The starting design is a 63-residue minibinder against an exosome protein from a Euryarchaeota archaeon.

Target sequence: MRGLPHLQVADSPPLFEWASSPHRRRKPRFGNLLTLAGHQSTVGLHHITWRATASAVSNVDVLADALAWLIGDEDAVELDRTRSFHGPELTLVKASTSNKRQAARSFARLGEANLRQLMEEFDQRLDHQRVLHFRLSMDSLIEGNPKLVDSTEAGTVKGQAKFELYSGLPAEDQLRATFDEALELAARLHP

Starting binder: MRDILDFFRRIQERYPGDDAYFYLYVVESDGDRRRYYIIEVYNRDGELIYVDVFDEDDSFELR

Computed backbone of the complex, before any changes:
């Protein structure tokens, strides 16, 4: 063993499994800082969910395509049907993923302006279970331009992003790291 | 419950009162057996101009 934790650190969490035996290692001066930074950059969101309600006069297929684009997987879109008060059909459209990389890319599709607004409004939008809540204009999304709107706007798509936060580390730093990753991804999506 | 009624009042303030009809009701989903609130607004021509579905247990949907 070269005094470095085995490569399982790359395949599995490198938390405290790494045991520096006294005869080989010197306290790693850089490893602690890099380990903290690495952990934060790879585990930002637990999951993301997008939901919308389509009336009988809405184009459900177009809305489903928009959610498929947001989530990055057409097979993740689920439809459920109910009836409005006077009888015409309502369709509930949902797309969600617990794949962390897919969730991060989905969140980044909001784009820089929306992400910075959510970052500034974070305290108002994060619930006690670490889920960030926001809404997009359905019409603007269908045109390929995600736009944050108020919950009383007609025709919205609800977004819910569950943040992972580890105890023992400052919560604000972890949240900032997750937003920074999303901003980097968003910049690459827009050449 | 009170959060949905407060939100429903905000919806009533957003749309013309004399020319609009407001509905708040509860449905149960067959799939997960959860209860949902539905808010609908119709104009005087009978057209649906607002609809949304809210999970009973998630008050942050109402923010």
């Amino acid at each position: 063993m070269r005094g470095l934790p085995h490569l399982q650190v790359a395949d599995s969490p490198p938390l405290f499994e790494w045991a520096s035996s006294p005869h080989r290692r010197r306290k790693p001066r850089f490893g602690n800082l890099l380990t903290l930074a690495g952990h934060q950059s790879t585990v930002g969101l637990h999951h993301i969910t997008w939901r919308a309600t389509a009336s009988a006069v809405s184009n459900v297929d177009v809305l489903a395509d928009a959610l498929a684009w947001l989530i990055g997987d057409e097979d993740a879109v689920e439809l459920d049907r109910t009836r409005s008060f006077h009888g015409p059909e309502l369709t509930l459209v949902k797309a969600s993923t617990s794949n962390k990389r897919q969730a991060a890319r989905s969140f980044a599709r909001l784009g820089e302006a929306n992400l910075r607004q959510l970052m500034e409004e974070f305290d108002q939008r994060l619930d006690h279970q670490r889920v960030l809540h926001f809404r997009l204009s359905m019409d603007s999304l269908i045109e390929g331009n995600p736009k944050l709107v108020d919950s009383t706007e007609a025709g919205t798509v609800k977004g819910q992003a569950k943040f992972e936060l580890y105890s023992g580390l400052p919560a604000e730093d972890q949240l900032r790291a997750t937003f920074d990753e999303a901003l980097e991804l968003a910049a690459r999506l827009h050449p | 419950m009170r959060d949905i009624l407060d939100f429903f009042r905000r919806i009533q303030e957003r749309y013309p009162g004399d020319d609009a009809y407001f509905y708040l009701y509860v449905v149960e989903s067959d799939g997960d057996r959860r209860r949902y609130y539905i808010i609908e607004v119709y104009n005087r021509d009978g057209e649906l101009i607002y609809v949304d579905v809210f999970d009973e247990d998630d008050s942050f949907e109402l923010r």

The binder has a helix and three strands. The helix rests against the target's S151–E153 loop, and the first two strands meet the target's S84–H86 stretch. The third strand and the tail after it bring acidic side chains to the target's R51, R135 and K158. All structures and outcomes here come from computational prediction, so real binding may differ. Mutations always refer to binder residues.

## Variant 1

The binder's I11 lies against the target's T152, Y25 against its F85 and nearby backbone, and Y50 against its E153 and A154. What do I11L, Y25T and Y50G do together?

The variant scores far below the starting design, with no reliable placement on the target. Removing two aromatic rings probably costs too much contact surface.

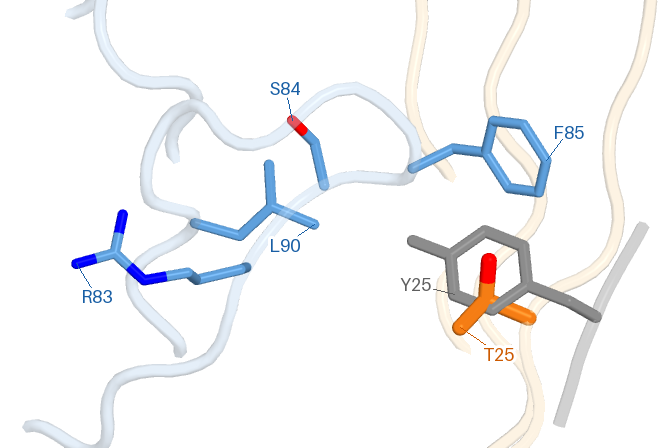
Y25T is overlaid on the earlier pose near target R83, S84, F85 and L90, with the old side chain gray, the new one orange and target residues blue. In every panel, a dashed line is a polar contact in that particular model; some don't hold up in repeat predictions, and the text doesn't count them.

## Variant 2

Binder F7 touches the target's S151 and T152, L62 grazes its S151, and E61 forms salt bridges with its R51 and K158. How does a variant with F7Y, E61Q and L62K fare?

It scores below the starting design. The binder shifts, and Y7 hydrogen-bonds to the target's S151 backbone, but Q61 only brushes the surface and K62 finds no lasting partner. Losing the charge pairs is a plausible cause.

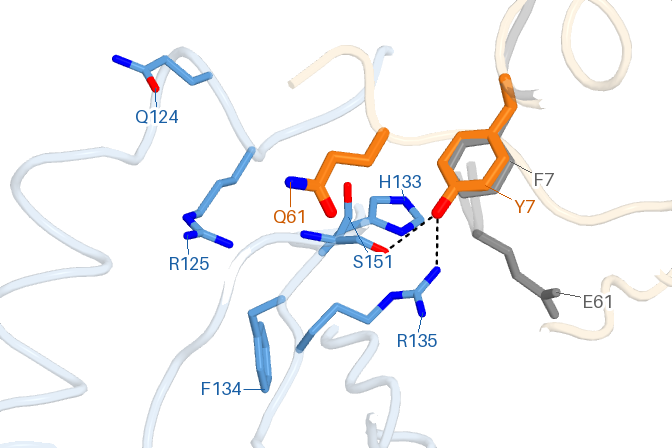
E61Q and F7Y are shown with target Q124, R125, H133, R135 and S151.

## Variant 3

Binder R14 hydrogen-bonds to the target's T152 and pairs with its E153, Y42 rests on its H86, and E61 pairs with its R51 and K158. What follows from R14M, Y42K and E61Q?

Binding is predicted to weaken. M14 still touches the target's T152, K42 has no steady contact, and Q61 keeps only a backbone hydrogen bond to the target's R135. Neutral side chains cannot form the former salt bridges, which may explain the decline.

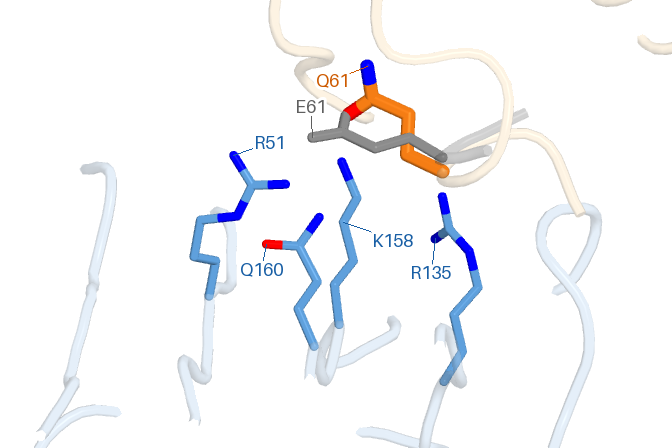
E61Q is shown with target R51, R135, K158 and Q160.

## Variant 4

Binder D52 pairs with the target's R135 and K158, V53 sits against its T53 and L92, and D58 hydrogen-bonds to its Q160 near the like-charged D127. Where do D52Y, V53L and D58E leave the design?

They leave it scoring far below the running best, without a dependable pose. Trading an acid between two positive residues for a bulky ring is a likely culprit, though the mutations cannot be separated.

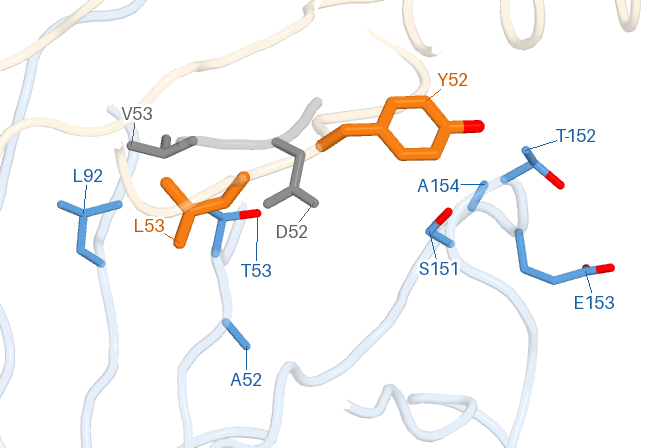
V53L and D52Y are shown with target A52, T53, L92 and S151–A154.

## Variant 5

Binder E40 lies along the target's S84 and F85, hydrogen-bonding to the F85 backbone. D52 pairs with the target's R135 and K158, and the backbone of R63 bonds to its S151. What is expected of E40Y, D52S and R63G?

Predicted binding weakens sharply, and no convincing complex emerges. Two acids with well-placed polar partners disappear at once, probably loosening both sides of the interface.

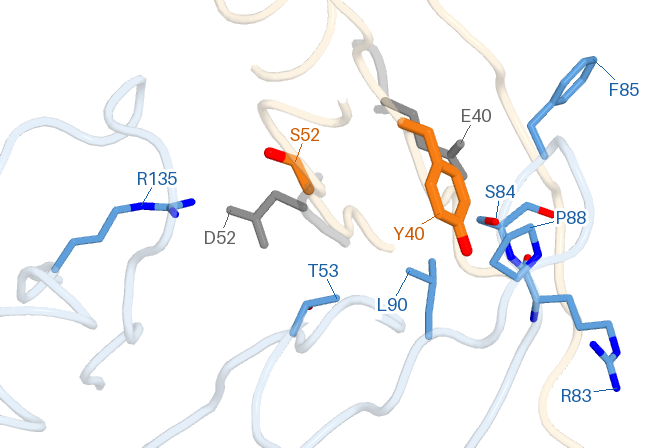
E40Y and D52S are overlaid on the earlier pose near target T53, S84, F85 and R135.

## Variant 6

Binder Y23 touches the target's F85 and hydrogen-bonds to its H86, Y50 covers its E153 and A154, and F60 lies on its R125–D127 and H133. How do Y23F, Y50G and F60G compare with the running best?

The variant scores far below it and has no trustworthy pose. Glycine removes two large side chains and tends to destabilize a strand, so both packing and folding may suffer.

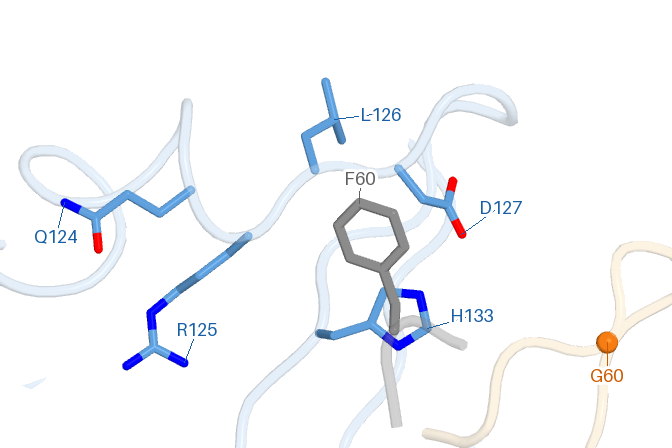
F60G is overlaid on the earlier pose beside target Q124–D127 and H133.

## Variant 7

Binder R14 engages the target's T152 and E153, while Y25 leans on its F85 and hydrogen-bonds to the backbone of its R83 and F85. What happens with R14K and Y25H?

The pair is predicted to weaken binding. K14 keeps both partners, but the binder moves and H25 lands on the target's A10. Losing the hold around the target's F85 seems the likelier cause.

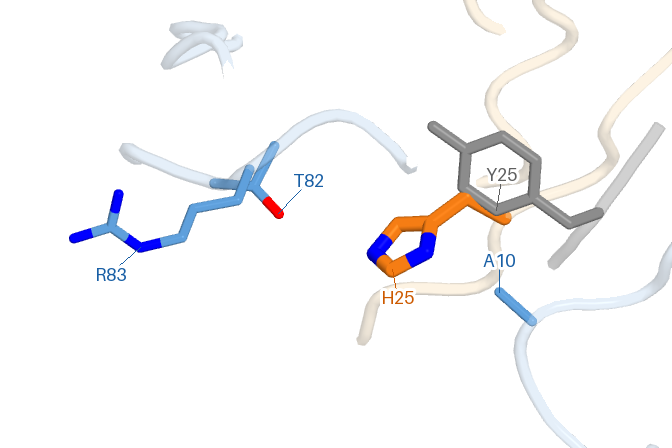
Y25H is shown with target A10, T82 and R83.

## Variant 8

Binder D58 hydrogen-bonds to the target's Q160 but sits near its negative D127. S59 has no stable partner, and the backbone of R63 bonds to the target's S151. What do D58E, S59N and R63H bring?

This variant scores above the starting design and becomes the running best, carrying all three mutations forward. In a shifted pose, E58 forms salt bridges with the target's R51 and K158, N59 hydrogen-bonds to its D127, and H63 rests on its R125. The longer acid apparently exchanges repulsion for attraction, although it did not rescue variant 4.

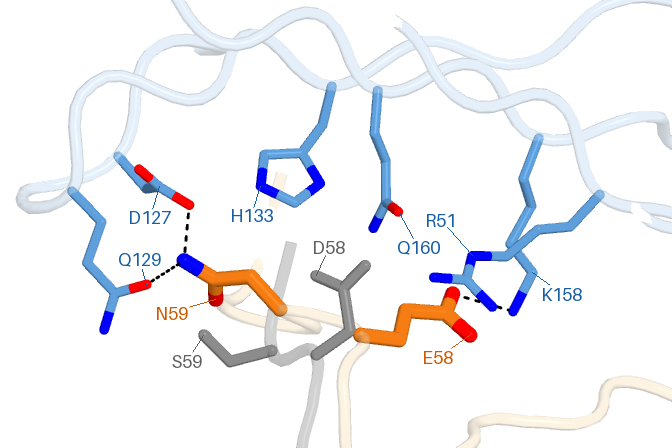
D58E and S59N are shown with target R51, D127, H133, K158 and Q160.

## Variant 9

Binder R14 now just rests on the target's T152, E28 has no regular contact, and E40 holds the target's S84 and F85. What is the effect of R14K, E28K and E40D?

The score falls far below the running best. The pose changes, K14 hydrogen-bonds to the target's T152, and K28 remains unpartnered. D40 keeps the bond to the target's F85 backbone but loses the packing, suggesting that length matters here as well as charge.

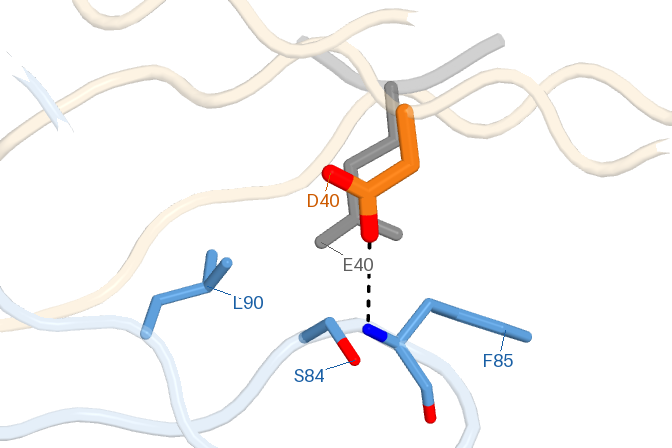
E40D is shown with target S84, F85 and L90.

## Variant 10

Binder Y42 rests on the target's H86, F54 skims its R135 and K158, and D55 forms a salt bridge with its R51. How does the design respond to Y42T, F54A and D55L?

Binding is predicted to weaken greatly, with no reliable pose. Two rings and a charge pair go together, and any of these losses could be responsible.

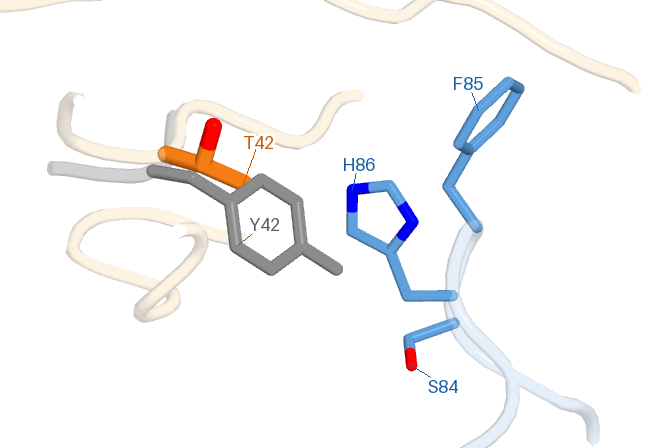
Y42T is overlaid on the earlier pose beside target S84, F85 and H86.

## Variant 11

Binder F7 touches the target's S151 and T152, D32 sits near its like-charged D80, and E40 holds its S84 and F85. What comes of F7Y, D32E and E40S?

The variant scores far below the running best and cannot be placed with confidence. Serine is probably too short to do the work of E40, while D32E keeps a negative charge in an unfavorable neighborhood.

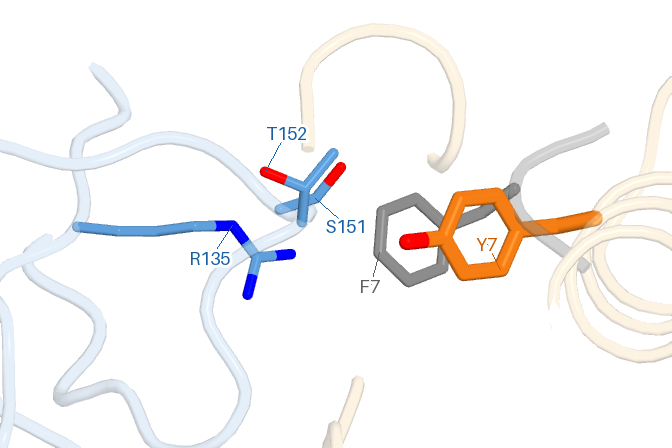
F7Y is shown with target R135, S151 and T152.

## Variant 12

Binder Y25 lies on the target's F85 and hydrogen-bonds to its backbone, while F54 lightly touches its R135 and K158. What do Y25V and F54W do?

They are predicted to weaken binding substantially. V25 still meets the target's F85, W54 makes only glancing contact, and the shifted binder's helix touches the target's N-terminus. Valine's inability to hydrogen-bond through its side chain may contribute.

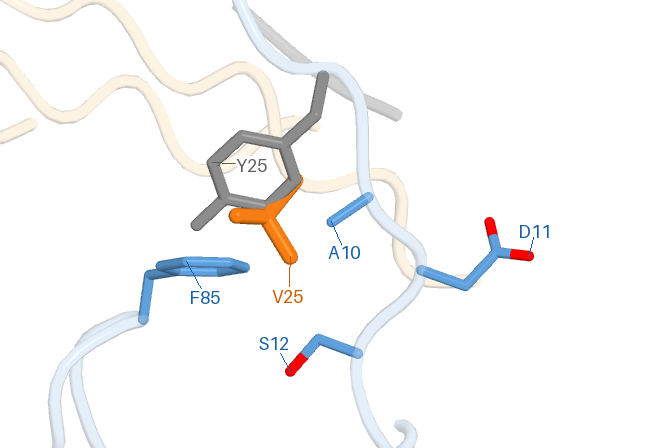
Y25V is shown with target A10, D11, S12 and F85.

## Variant 13

Binder Y25 both touches and hydrogen-bonds to the target's F85, and N59 bonds to its D127 and rests on its H133. Where does a variant with Y25Q and N59H rank?

It scores far below the running best. In an altered pose, Q25 touches the target's F85 but bonds to its R83 backbone, and H59 has no consistent contact. The lost bonds to the target's D127 and F85 could both matter.

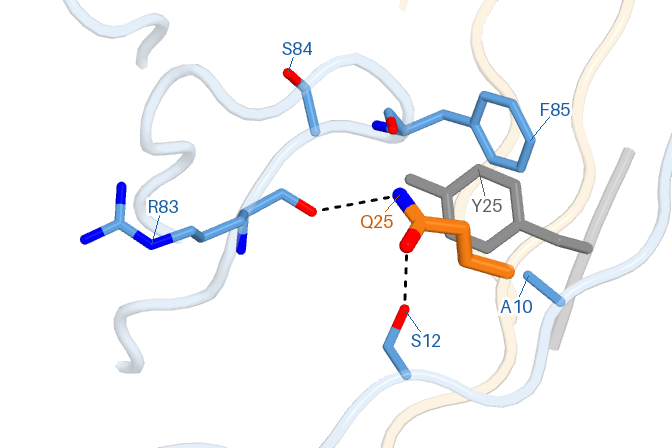
Y25Q is shown with target A10, S12, R83, S84 and F85.

## Variant 14

Binder V27 touches the target's T82, V53 sits against its T53 and L92, and E58 pairs with its R51 and K158. What results from V27I, V53N and E58Q?

Predicted binding weakens markedly as the binder shifts. I27 adds contact with the target's L92, and N53 hydrogen-bonds to its R51 and T53, but Q58 bonds only to its Q160. The new contacts seem unable to make up for two lost salt bridges.

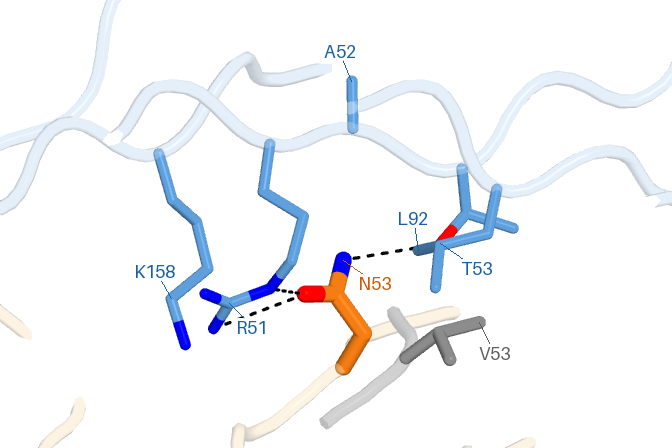
V53N is shown with target R51, A52, T53, L92 and K158.

## Variant 15

Binder R14 rests on the target's T152, V27 touches its T82, and F60 now has no steady partner. How do R14K, V27S and F60V fare?

The variant scores above the running best and replaces it, with all three mutations kept. K14 forms a salt bridge with the target's E153, S27 hydrogen-bonds to its T82, and V60 grazes its H133. Binder E61 also pairs with the target's R135. These polar contacts probably help, but R14K appeared in two lower-scoring variants and cannot be credited alone.

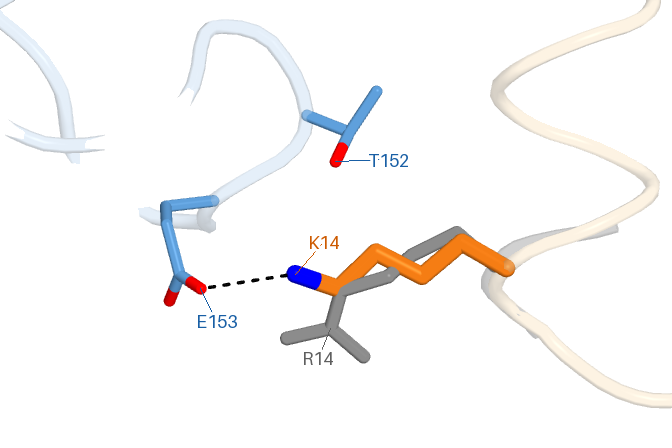
R14K is shown with target T152 and E153.

## Variant 16

Binder Y25 lies on the target's F85 and bonds to the backbone of its R83 and F85. V53 sits against the target's T53 and L92, with a backbone bond to its K158. What is the outcome of Y25H and V53S?

Binding is predicted to strengthen, and both mutations enter the running best. H25 lies on the target's S84 and F85 and keeps the F85 backbone bond, while S53 adds hydrogen bonds to the target's T53. The backbones of binder D30 and G31 also bond to the target's D80. Since H25 strayed in variant 7, its fit probably depends on the surrounding residues.

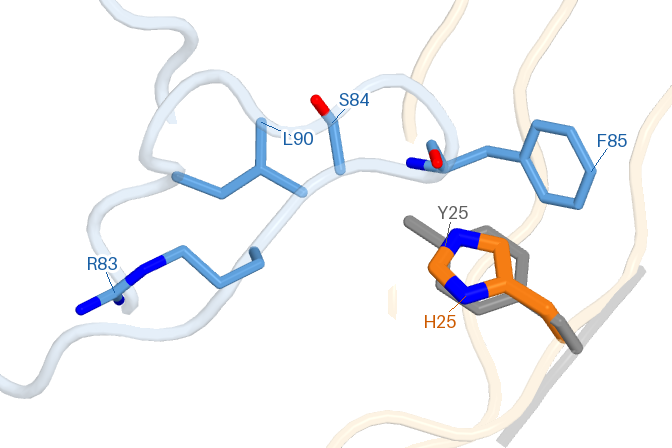
Y25H is shown with target R83, S84, F85 and L90.

## Variant 17

Binder K14 hydrogen-bonds to the target's T152 and pairs with its E153, while E40 holds its S84 and F85. What changes with K14R and E40A?

The design scores far below the running best. The pose moves, leaving R14 only skimming the target's S151 and T152, and A40 its L90. Arginine served in earlier running bests, so losing E40 is the more likely cause.

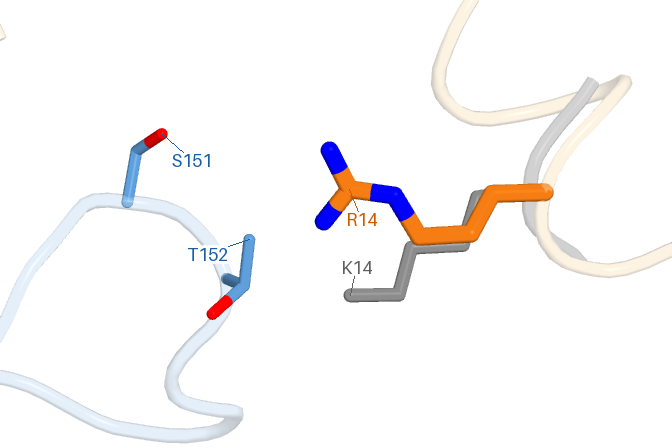
K14R is shown with target S151 and T152.

## What this target wants

The best design overall is variant 16, which scores far above the start and has a confidently predicted interface. It carries R14K, Y25H, V27S, V53S, D58E, S59N, F60V and R63H.

Final binder: MRDILDFFRRIQEKYPGDDAYFYLHVSESDGDRRRYYIIEVYNRDGELIYVDSFDEDENVELH

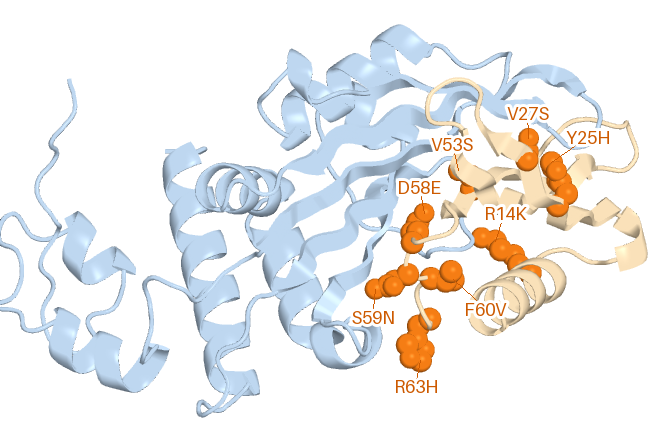
The whole final complex is shown with the target pale blue, the binder pale orange and side chains that differ from the start as orange spheres.

The predictions favor acids at binder positions 52, 55, 58 and 61, facing the target's positive R51, R135 and K158, with glutamate at 58 for reach. Beside the target's S84–H86, they favor glutamate at 40, tyrosines at 23 and 42, and a ring that can hydrogen-bond at 25.

The best design also places serines at 27 and 53 against the target's T82 and T53, and asparagine at 59 against its D127. Binder F7, I11 and Y50 cover the target's S151–A154 loop, where K14 supplies a positive charge for E153.

The predictions argue against replacing E40, neutralizing the acids that face the positive patch, or stripping the rings from 42 and 50, since every variant that did so scored lower. Because mutations always came in groups, these preferences are inferences about combinations, and no single position's contribution is established.